# Editing an antibody against dihydroneopterin aldolase

The target is dihydroneopterin aldolase from Rhodospirillales, an enzyme of folate synthesis. The binder is an antibody Fv, numbered sequentially along each chain.

Target sequence: MRIMDQKIILQRMVVDCQIGIHPHEKAGPQAITVDVTLGLSASLAAQNDDILTTVDYDQVWNGVHELVKARPYNLQETLCAAIAELCLALDNVDQVWVRTGKPDIYPDCESISYQLHALADAAAGS

Starting design: VH: EVKLVESGGGLVKPGGSLKLSCAASGFSSIIYSISWVRQTADKRLEWVASIDLSLITDYSGSVKGRFTISRDIARNILYLQMSSLRSEDTAMYYCARLMVYDPDDQHWGQGTLVTVSS VL: DVVVTQTPLSLPVSLGDQASISCRSSEVHLDIDGDSVLEWYLQKPGQSPKLLIYKASNRFPGVPDRFSGSGSGTDFTLKISRVEAEDLGVYYCFDNYYSSPKFGGGTKLEIK

Here is the predicted structure of the unmutated complex.
């Protein structure tokens, strides 16, 4: 067996975040959703069932919670970019997909979301 | 062991420039926000600048326009480019993690001395 | 700009005395959870500042319970119930607001 594509997915984290430019959004935090997909290095393989040979996704979960508590944000784009930088700083993460969503903006939309796809700088230039 | 190590301090003439560095090591997680804090000989503390993981920067009014904070997230290095230096910029410059929503994350370096003198 | 005013600038005491230090910030600053961002530090000679109190009233782990912080809004107080020799040094309050953190001017706690 040869593994060609490996991902770790943190699906639909619900966090409280002060985010947005409208007065009611600046008054306090709102619940948002965060989805993260980590694209792992093609050569990465777990060996001997050893945590040191894989990606520590607890750092992603902890980092998202710390980012949303650190400051208010105006734009989902800013928060998504910070989460992407967090993820790409991890060893063995070559790319990331980050999506944030505001589920309570419109009564007839499930959410208003921003999503980005980012590559590690070493992988981006080839 | 968690360490913050400042370097690049020294003697410089007024109007000169100097670049400080802070190397972080031993942290088990990424550093989300990091700051420069300075202390003058009279023991006054002044926050100088901060940069967060989204690369948003904030500066004290006393240095805004003269100093530039930057970071290399992958290498865990923080920089302070100081320009148009004045005698009142003479201080011990500390690199510090000042975030306290997890108080175990607070750390200060040992400092690097900057002296601005003719 | 935020102005943080700390009083007194010098506080001579005898060992065993109660000490009280005041801090006033020009603005009410809260974090995203609605907690105060006001902190207290002690700097002993030859050391970097060390955190004593965070969020106005929470003792940092390892800080003796003779230290207590109080206050809300713009007015804050650090109390030491019985001063010991190891408590001597310079105390700072710190308004740790994310975009404009500011230290108070310091209070030197010293023996009469």
């Amino acid at each position: 067996m040869r593994i060609m594509d490996q991902k770790i997915i943190l699906q639909r984290m619900v966090v409280d975040c002060q985010i947005g430019i409208h007065p009611h959004e600046k008054a306090g935090p709102q619940a948002i959703t965060v989805d993260v997909t980590l694209g792992l290095s093609a050569s990465l393989a777990a060996q001997n069932d050893d945590i040191l040979t894989t990606v520590d996704y607890d750092q992603v979960w902890n980092g998202v919670h710390e980012l949303v508590k650190a400051r208010p944000y105006n734009l989902q784009e800013t928060l998504c970019a910070a989460i992407a930088e967090l993820c790409l700083a991890l060893d063995n993460v070559d790319q990331v997909w980050v999506r944030t969503g505001k589920p309570d903006i419109y009564p007839d939309c499930e959410s208003i979301s921003y999503q980005l796809h980012a590559l590690a700088d070493a992988a981006a230039g080839s | 062991e968690v360490k913050l190590v400042e370097s690049g301090g020294g003697l410089v003439k007024p109007g000169g420039s100097l670049k400080l560095s802070c190397a972080a090591s031993g942290f088990s997680s990424i550093i989300y926000s990091i700051s420069w804090v300075r202390q003058t000989a009279d023991k006054r503390l002044e926050w100088v600048a901060s940069i967060d993981l989204s690369l948003i920067t904030d500066y004290s009014g006393s240095v805004k326009g003269r100093f530039t904070i930057s970071r290399d997230i992958a290498r865990n290095i923080l920089y302070l480019q100081m320009s148009s230096l004045r005698s009142e910029d003479t201080a011990m410059y500390y690199c510090a993690r000042l975030m306290v929503y997890d108080p175990d994350d607070q750390h200060w370096g040992q400092g690097t001395l900057v002296t601005v003198s003719s | 700009d935020v102005v943080v005013t700390q009083t007194p600038l010098s506080l001579p005491v005898s060992l065993g005395d109660q000490a009280s230090i005041s801090c006033r910030s020009s603005e009410v600053h809260l974090d995203i959870d609605g907690d105060s961002v006001l902190e207290w530090y002690l700097q002993k000679p030859g050391q970097s500042p060390k955190l004593l109190i965070y969020k106005a009233s929470n003792r940092f782990p390892g800080v003796p319970d003779r230290f207590s912080g109080s206050g809300s809004g713009t007015d804050f107080t650090l109390k030491i119930s019985r001063v010991e020799a190891e408590d001597l040094g310079v105390y700072y309050c710190f308004d740790n607001y994310y975009s404009s953190p500011k230290f108070g001017g310091g209070t030197k706690l010293e023996i009469k």

The site is largely helical, spanning target residues Q59 to A70 and T78 to A89. It also includes the loop running through R71, P72 and Y73, and nearby residues such as C17, Q18 and P29.

None of these binders has been made or tested, and all structures and binding effects are computed. Each design is compared with the incumbent, the best design so far. At first this is the starting design, which the modelling cannot place reliably on the target.

## 1. Heavy-chain I34M

Does I34M reduce the binder's predicted affinity for the target? Yes, it seems to decrease. The edit replaces a branched side chain in CDR-H1 with a longer, more flexible one. Neither version has a dependable binding position, so contacts cannot explain the drop. I34 stays.

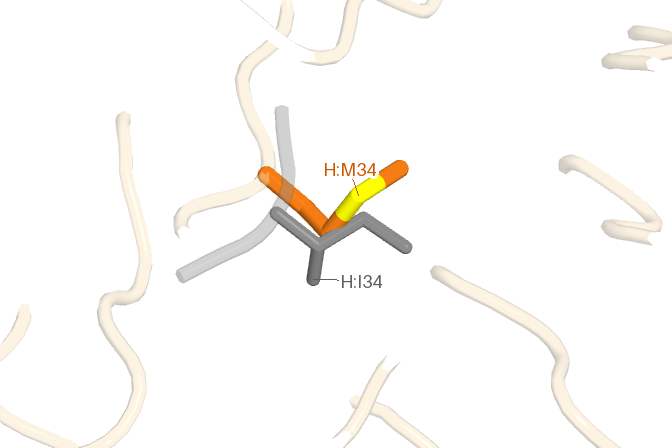
Heavy-chain I34M, with no target residue near enough to draw; close-ups show the old side chain in gray, the new one in orange and target residues in blue. The close-ups each come from a single predicted structure, whose polar contacts are dashed; the description keeps to bonds found in a majority of the models.

## 2. Heavy-chain S29K

In which direction does S29K push predicted binding? Upward. With serine at this CDR-H1 position the binder's placement is uncertain; with lysine it settles on the target. K29 only grazes target Q59, too light a touch to explain the gain by itself. This design becomes the incumbent.

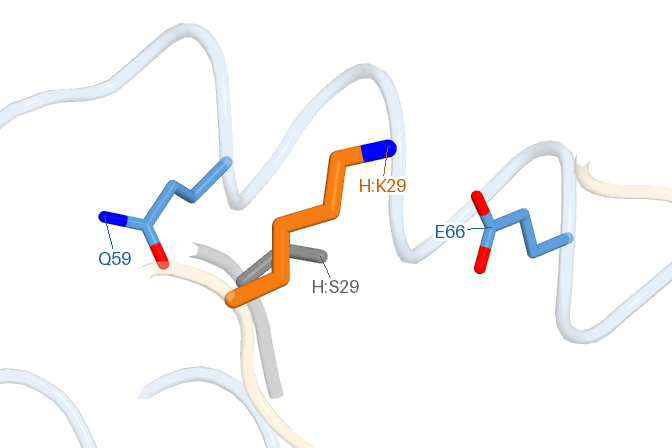
Heavy-chain S29K with target Q59 and E66.

## 3. Light-chain Y98A

Is Y98A predicted to be affinity-enhancing, affinity-reducing or affinity-neutral? Affinity-reducing, by a large margin. In CDR-L3, Y98 lies against target R71 and P72, and with alanine the binder can no longer be placed reliably. An aromatic ring offers a broad face to arginine and proline, which a methyl group probably cannot replace. Y98 stays.

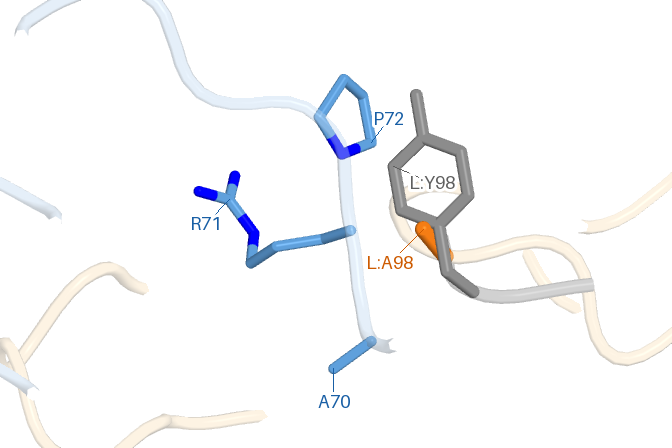
Light-chain Y98A with target A70, R71 and P72.

## 4. Heavy-chain D52I

Might D52I make this a weaker binder in the model? Not weaker; much stronger, in fact. D52, in CDR-H2, forms a salt bridge with target R71, whereas isoleucine rests against that arginine. Nearby, heavy-chain S54 gains hydrogen bonds to target E85, including one through its backbone, and heavy-chain L55 meets target A81.

CDR-H3 changes too. Heavy-chain Y101 loses its hold on target A70 and its hydrogen bond to the target K69 backbone, while heavy-chain D102 no longer sits near the like-charged target E66. The inference is that a nonpolar residue seats CDR-H2 better, which outweighs the salt bridge. The new incumbent carries S29K+D52I.

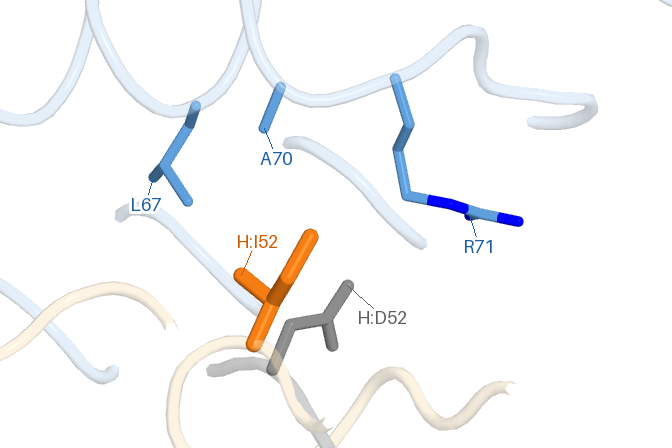
Heavy-chain D52I with target L67, A70 and R71.

## 5. Light-chain D33F

Does D33F reduce predicted affinity? No, it seems steady. This CDR-L1 position trades a salt bridge with target K69 for ring contact with the same lysine. Neighbouring light-chain I32 leaves target C17 and P29 for Q18. Lysine has both a charged tip and a hydrocarbon stem, which may be why either partner serves. The incumbent keeps D33.

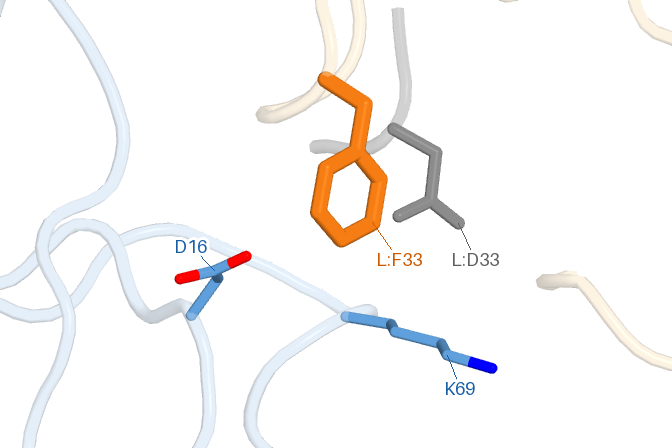
Light-chain D33F with target D16 and K69.

## 6. Light-chain Y98R

Which way does Y98R move predicted binding? Downward. Arginine keeps tyrosine's contact with target P72 and adds a hydrogen bond to target Q18, but loses target R71, whose positive charge it shares. Taken with the larger loss for alanine, this suggests that bulk helps here but an uncharged ring fits better. Y98 stays.

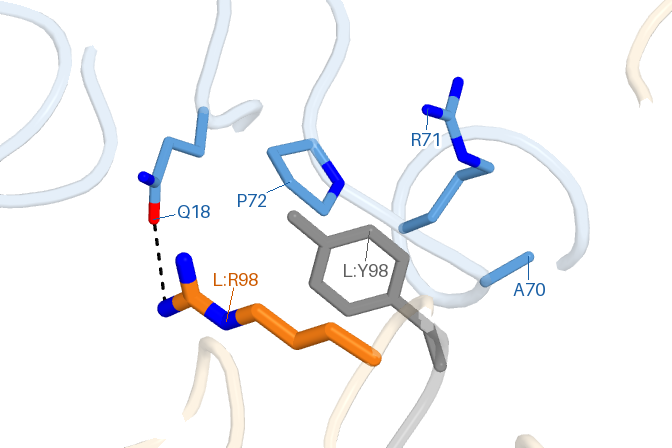
Light-chain Y98R with target Q18, A70, R71 and P72.

## 7. Heavy-chain I30L

How would you categorise the predicted effect of I30L? Affinity-neutral. I30, in CDR-H1, nestles against target L86, A89 and L90. Leucine still reaches L86 and A89 but lets go of L90. This hydrophobic patch apparently accepts either shape, and the incumbent keeps I30.

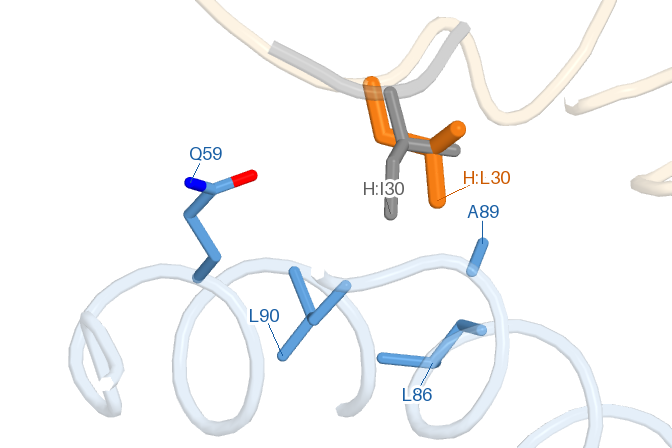
Heavy-chain I30L with target Q59, L86, A89 and L90.

## 8. Heavy-chain Y101F

Could you tell me whether Y101F weakens modelled binding? Not weaker, just about equivalent. Y101, in CDR-H3, leans on target E66 and K69; phenylalanine does the same and also touches A70. The tyrosine makes no hydrogen bond to the target in the incumbent, so removing its hydroxyl plausibly costs little. Y101 stays.

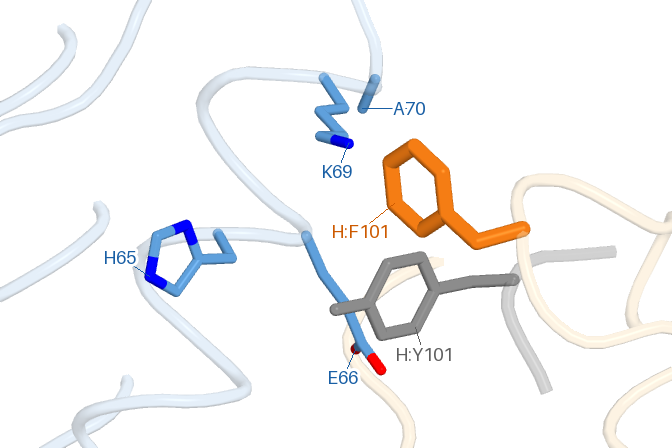
Heavy-chain Y101F with target H65, E66, K69 and A70.

## 9. Heavy-chain I56R

Does I56R lower predicted affinity? Yes, it seems to fall sharply. I56, in CDR-H2, fits against target R71, Y73 and T78, and with arginine the model finds no convincing placement for the binder. A long, positive side chain probably suits neither the available space nor the charge of R71. I56 stays.

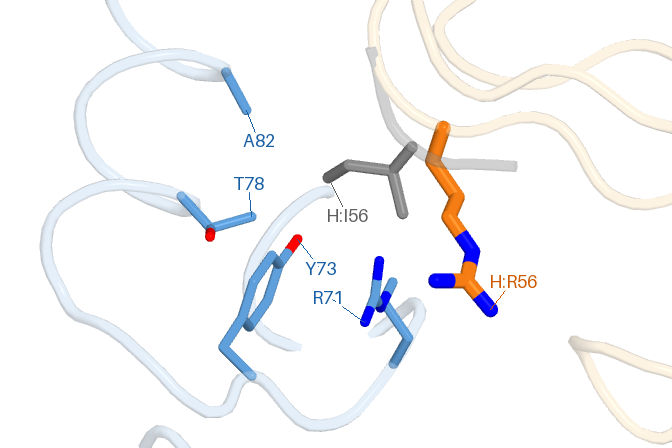
Heavy-chain I56R with target R71, Y73, T78 and A82.

## 10. Heavy-chain L53R

In which direction does L53R push predicted binding? Steeply downward. L53, also in CDR-H2, sits among target L67, A82, E85 and L86. Arginine keeps E85 and L86 and makes a salt bridge with E85, but loses L67 and A82.

Its neighbours rearrange. Heavy-chain Y32 parts from target L86, and heavy-chain S54 loses its backbone hydrogen bond to target E85. Heavy-chain I56 swaps target T78 for A82, and heavy-chain I52 picks up target A70. The salt bridge appears to be poor compensation for disturbing a mostly hydrophobic pocket. L53 stays.

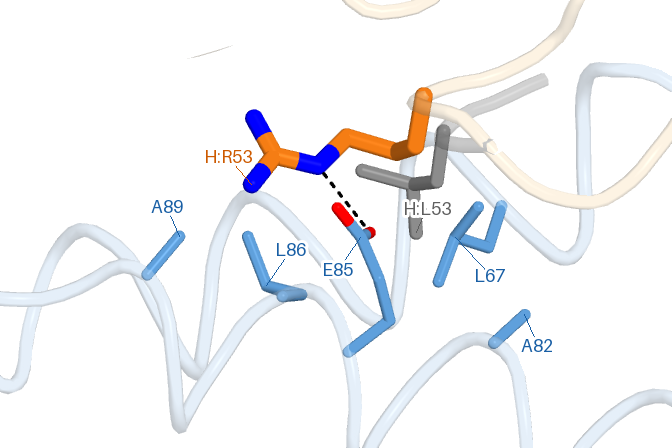
Heavy-chain L53R with target L67, A82, E85, L86 and A89.

## 11. Heavy-chain S54Y

Does S54Y count as enhancing, reducing or neutral for predicted affinity? Affinity-reducing. S54, in CDR-H2, hydrogen-bonds to target E85 through both side chain and backbone. Tyrosine keeps the backbone bond but replaces the other with simple contact. Heavy-chain L55 loses target A81 and heavy-chain framework residue I73 loses target E85, while light-chain I32 gains target Q18. A small hydroxyl side chain seems to suit the glutamate without crowding its neighbours. S54 stays.

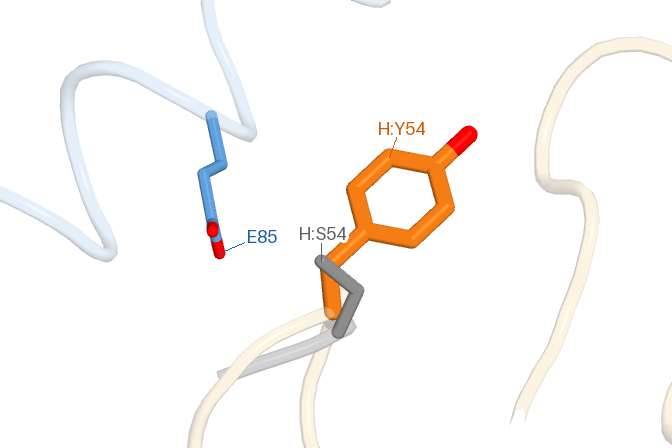
Heavy-chain S54Y with target E85.

## 12. Heavy-chain Y32I

I was wondering whether Y32I makes for a weaker binder in the model. No, a far stronger one. Y32, in CDR-H1, touches target G63, E66 and L86. Isoleucine retains these and also reaches L67, while heavy-chain V100 in CDR-H3 comes against target E66 and K69. The smaller, branched side chain probably fits between the helices better and lets CDR-H3 draw closer. The incumbent now carries S29K+Y32I+D52I.

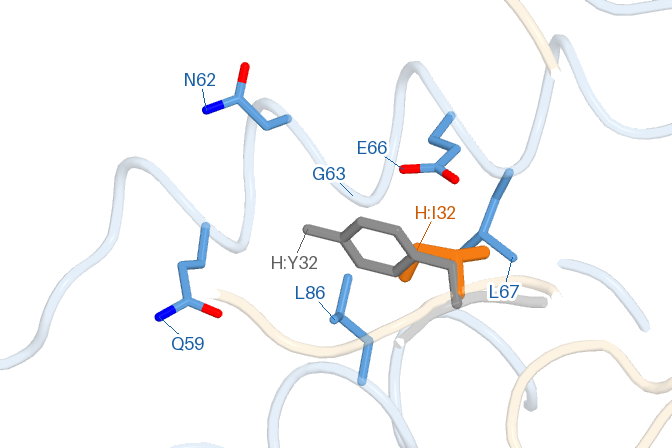
Heavy-chain Y32I with target Q59, N62, G63, E66, L67 and L86.

## 13. Heavy-chain L55M

Does L55M reduce predicted affinity? No, it seems about level. L55, in CDR-H2, rests on target A81 and E85. Methionine keeps only A81, and heavy-chain I56 slips off target Y73. Either these contacts contribute little or the remaining hydrophobic contact makes up for them. The incumbent keeps L55.

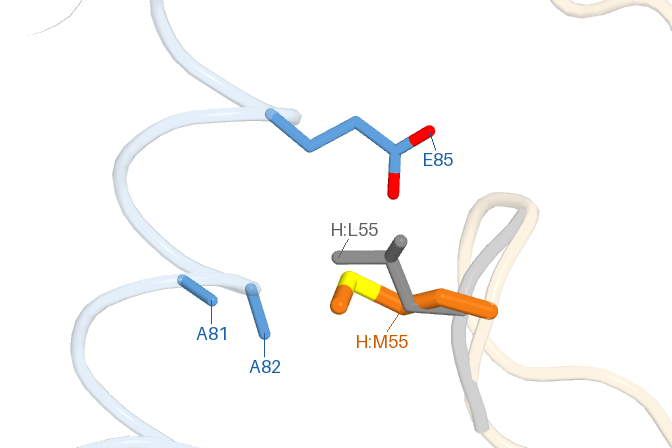
Heavy-chain L55M with target A81, A82 and E85.

## 14. Heavy-chain L53F

Where does L53F take predicted binding? Downward. Phenylalanine preserves leucine's contacts with target L67, E85 and L86 but loses A82. Heavy-chain I73 leaves target E85, and heavy-chain I30 replaces K29 against target Q59. Both arginine and phenylalanine are larger than leucine and both miss A82, which suggests that shape matters here as well as hydrophobicity. L53 stays.

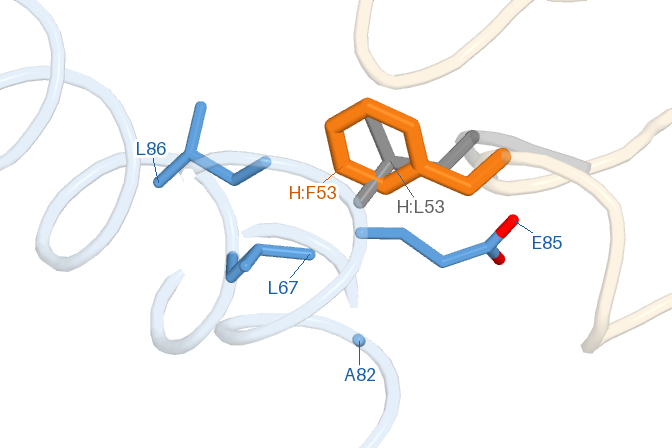
Heavy-chain L53F with target L67, A82, E85 and L86.

## What does this target want from a binder?

The best design overall is design 12, with heavy-chain S29K+Y32I+D52I and an unchanged light chain. It is predicted to bind far better than the starting design, and its interface is modelled with confidence.

Final design: VH: EVKLVESGGGLVKPGGSLKLSCAASGFSKIIISISWVRQTADKRLEWVASIILSLITDYSGSVKGRFTISRDIARNILYLQMSSLRSEDTAMYYCARLMVYDPDDQHWGQGTLVTVSS VL: DVVVTQTPLSLPVSLGDQASISCRSSEVHLDIDGDSVLEWYLQKPGQSPKLLIYKASNRFPGVPDRFSGSGSGTDFTLKISRVEAEDLGVYYCFDNYYSSPKFGGGTKLEIK

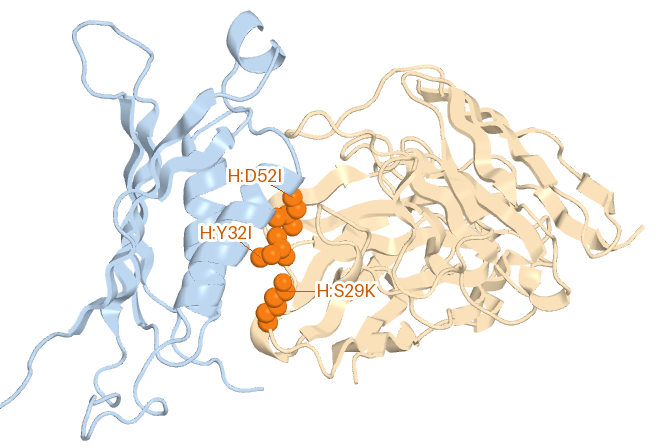
The whole final complex, with the target in pale blue, the binder in pale orange and side chains that differ from the start as orange spheres.

On the target's helices, the predictions favor medium-sized aliphatic side chains. Heavy-chain I32 and L53 share target L67 and L86, while heavy-chain I30 covers L86, A89 and L90. At the edges, they favor lysine over serine at heavy-chain 29, beside target Q59, and a small hydrogen-bonding residue at heavy-chain 54 for target E85.

Around target R71, they favor uncharged contact from heavy-chain I52 and I56 and the ring of light-chain Y98, with heavy-chain D58 supplying a salt bridge. Heavy-chain V100 and Y101 cover target E66 and K69. There is some latitude at heavy-chain 30, 55 and 101 and light-chain 33, where the alternatives tried make little predicted difference.

The predictions weigh against arginine at heavy-chain 53 or 56, replacing the light-chain 98 ring with alanine or arginine, aromatic bulk at heavy-chain 32, 53 or 54, and methionine at heavy-chain 34. On this surface, they tend to favor a close nonpolar fit over a salt bridge that comes at its expense.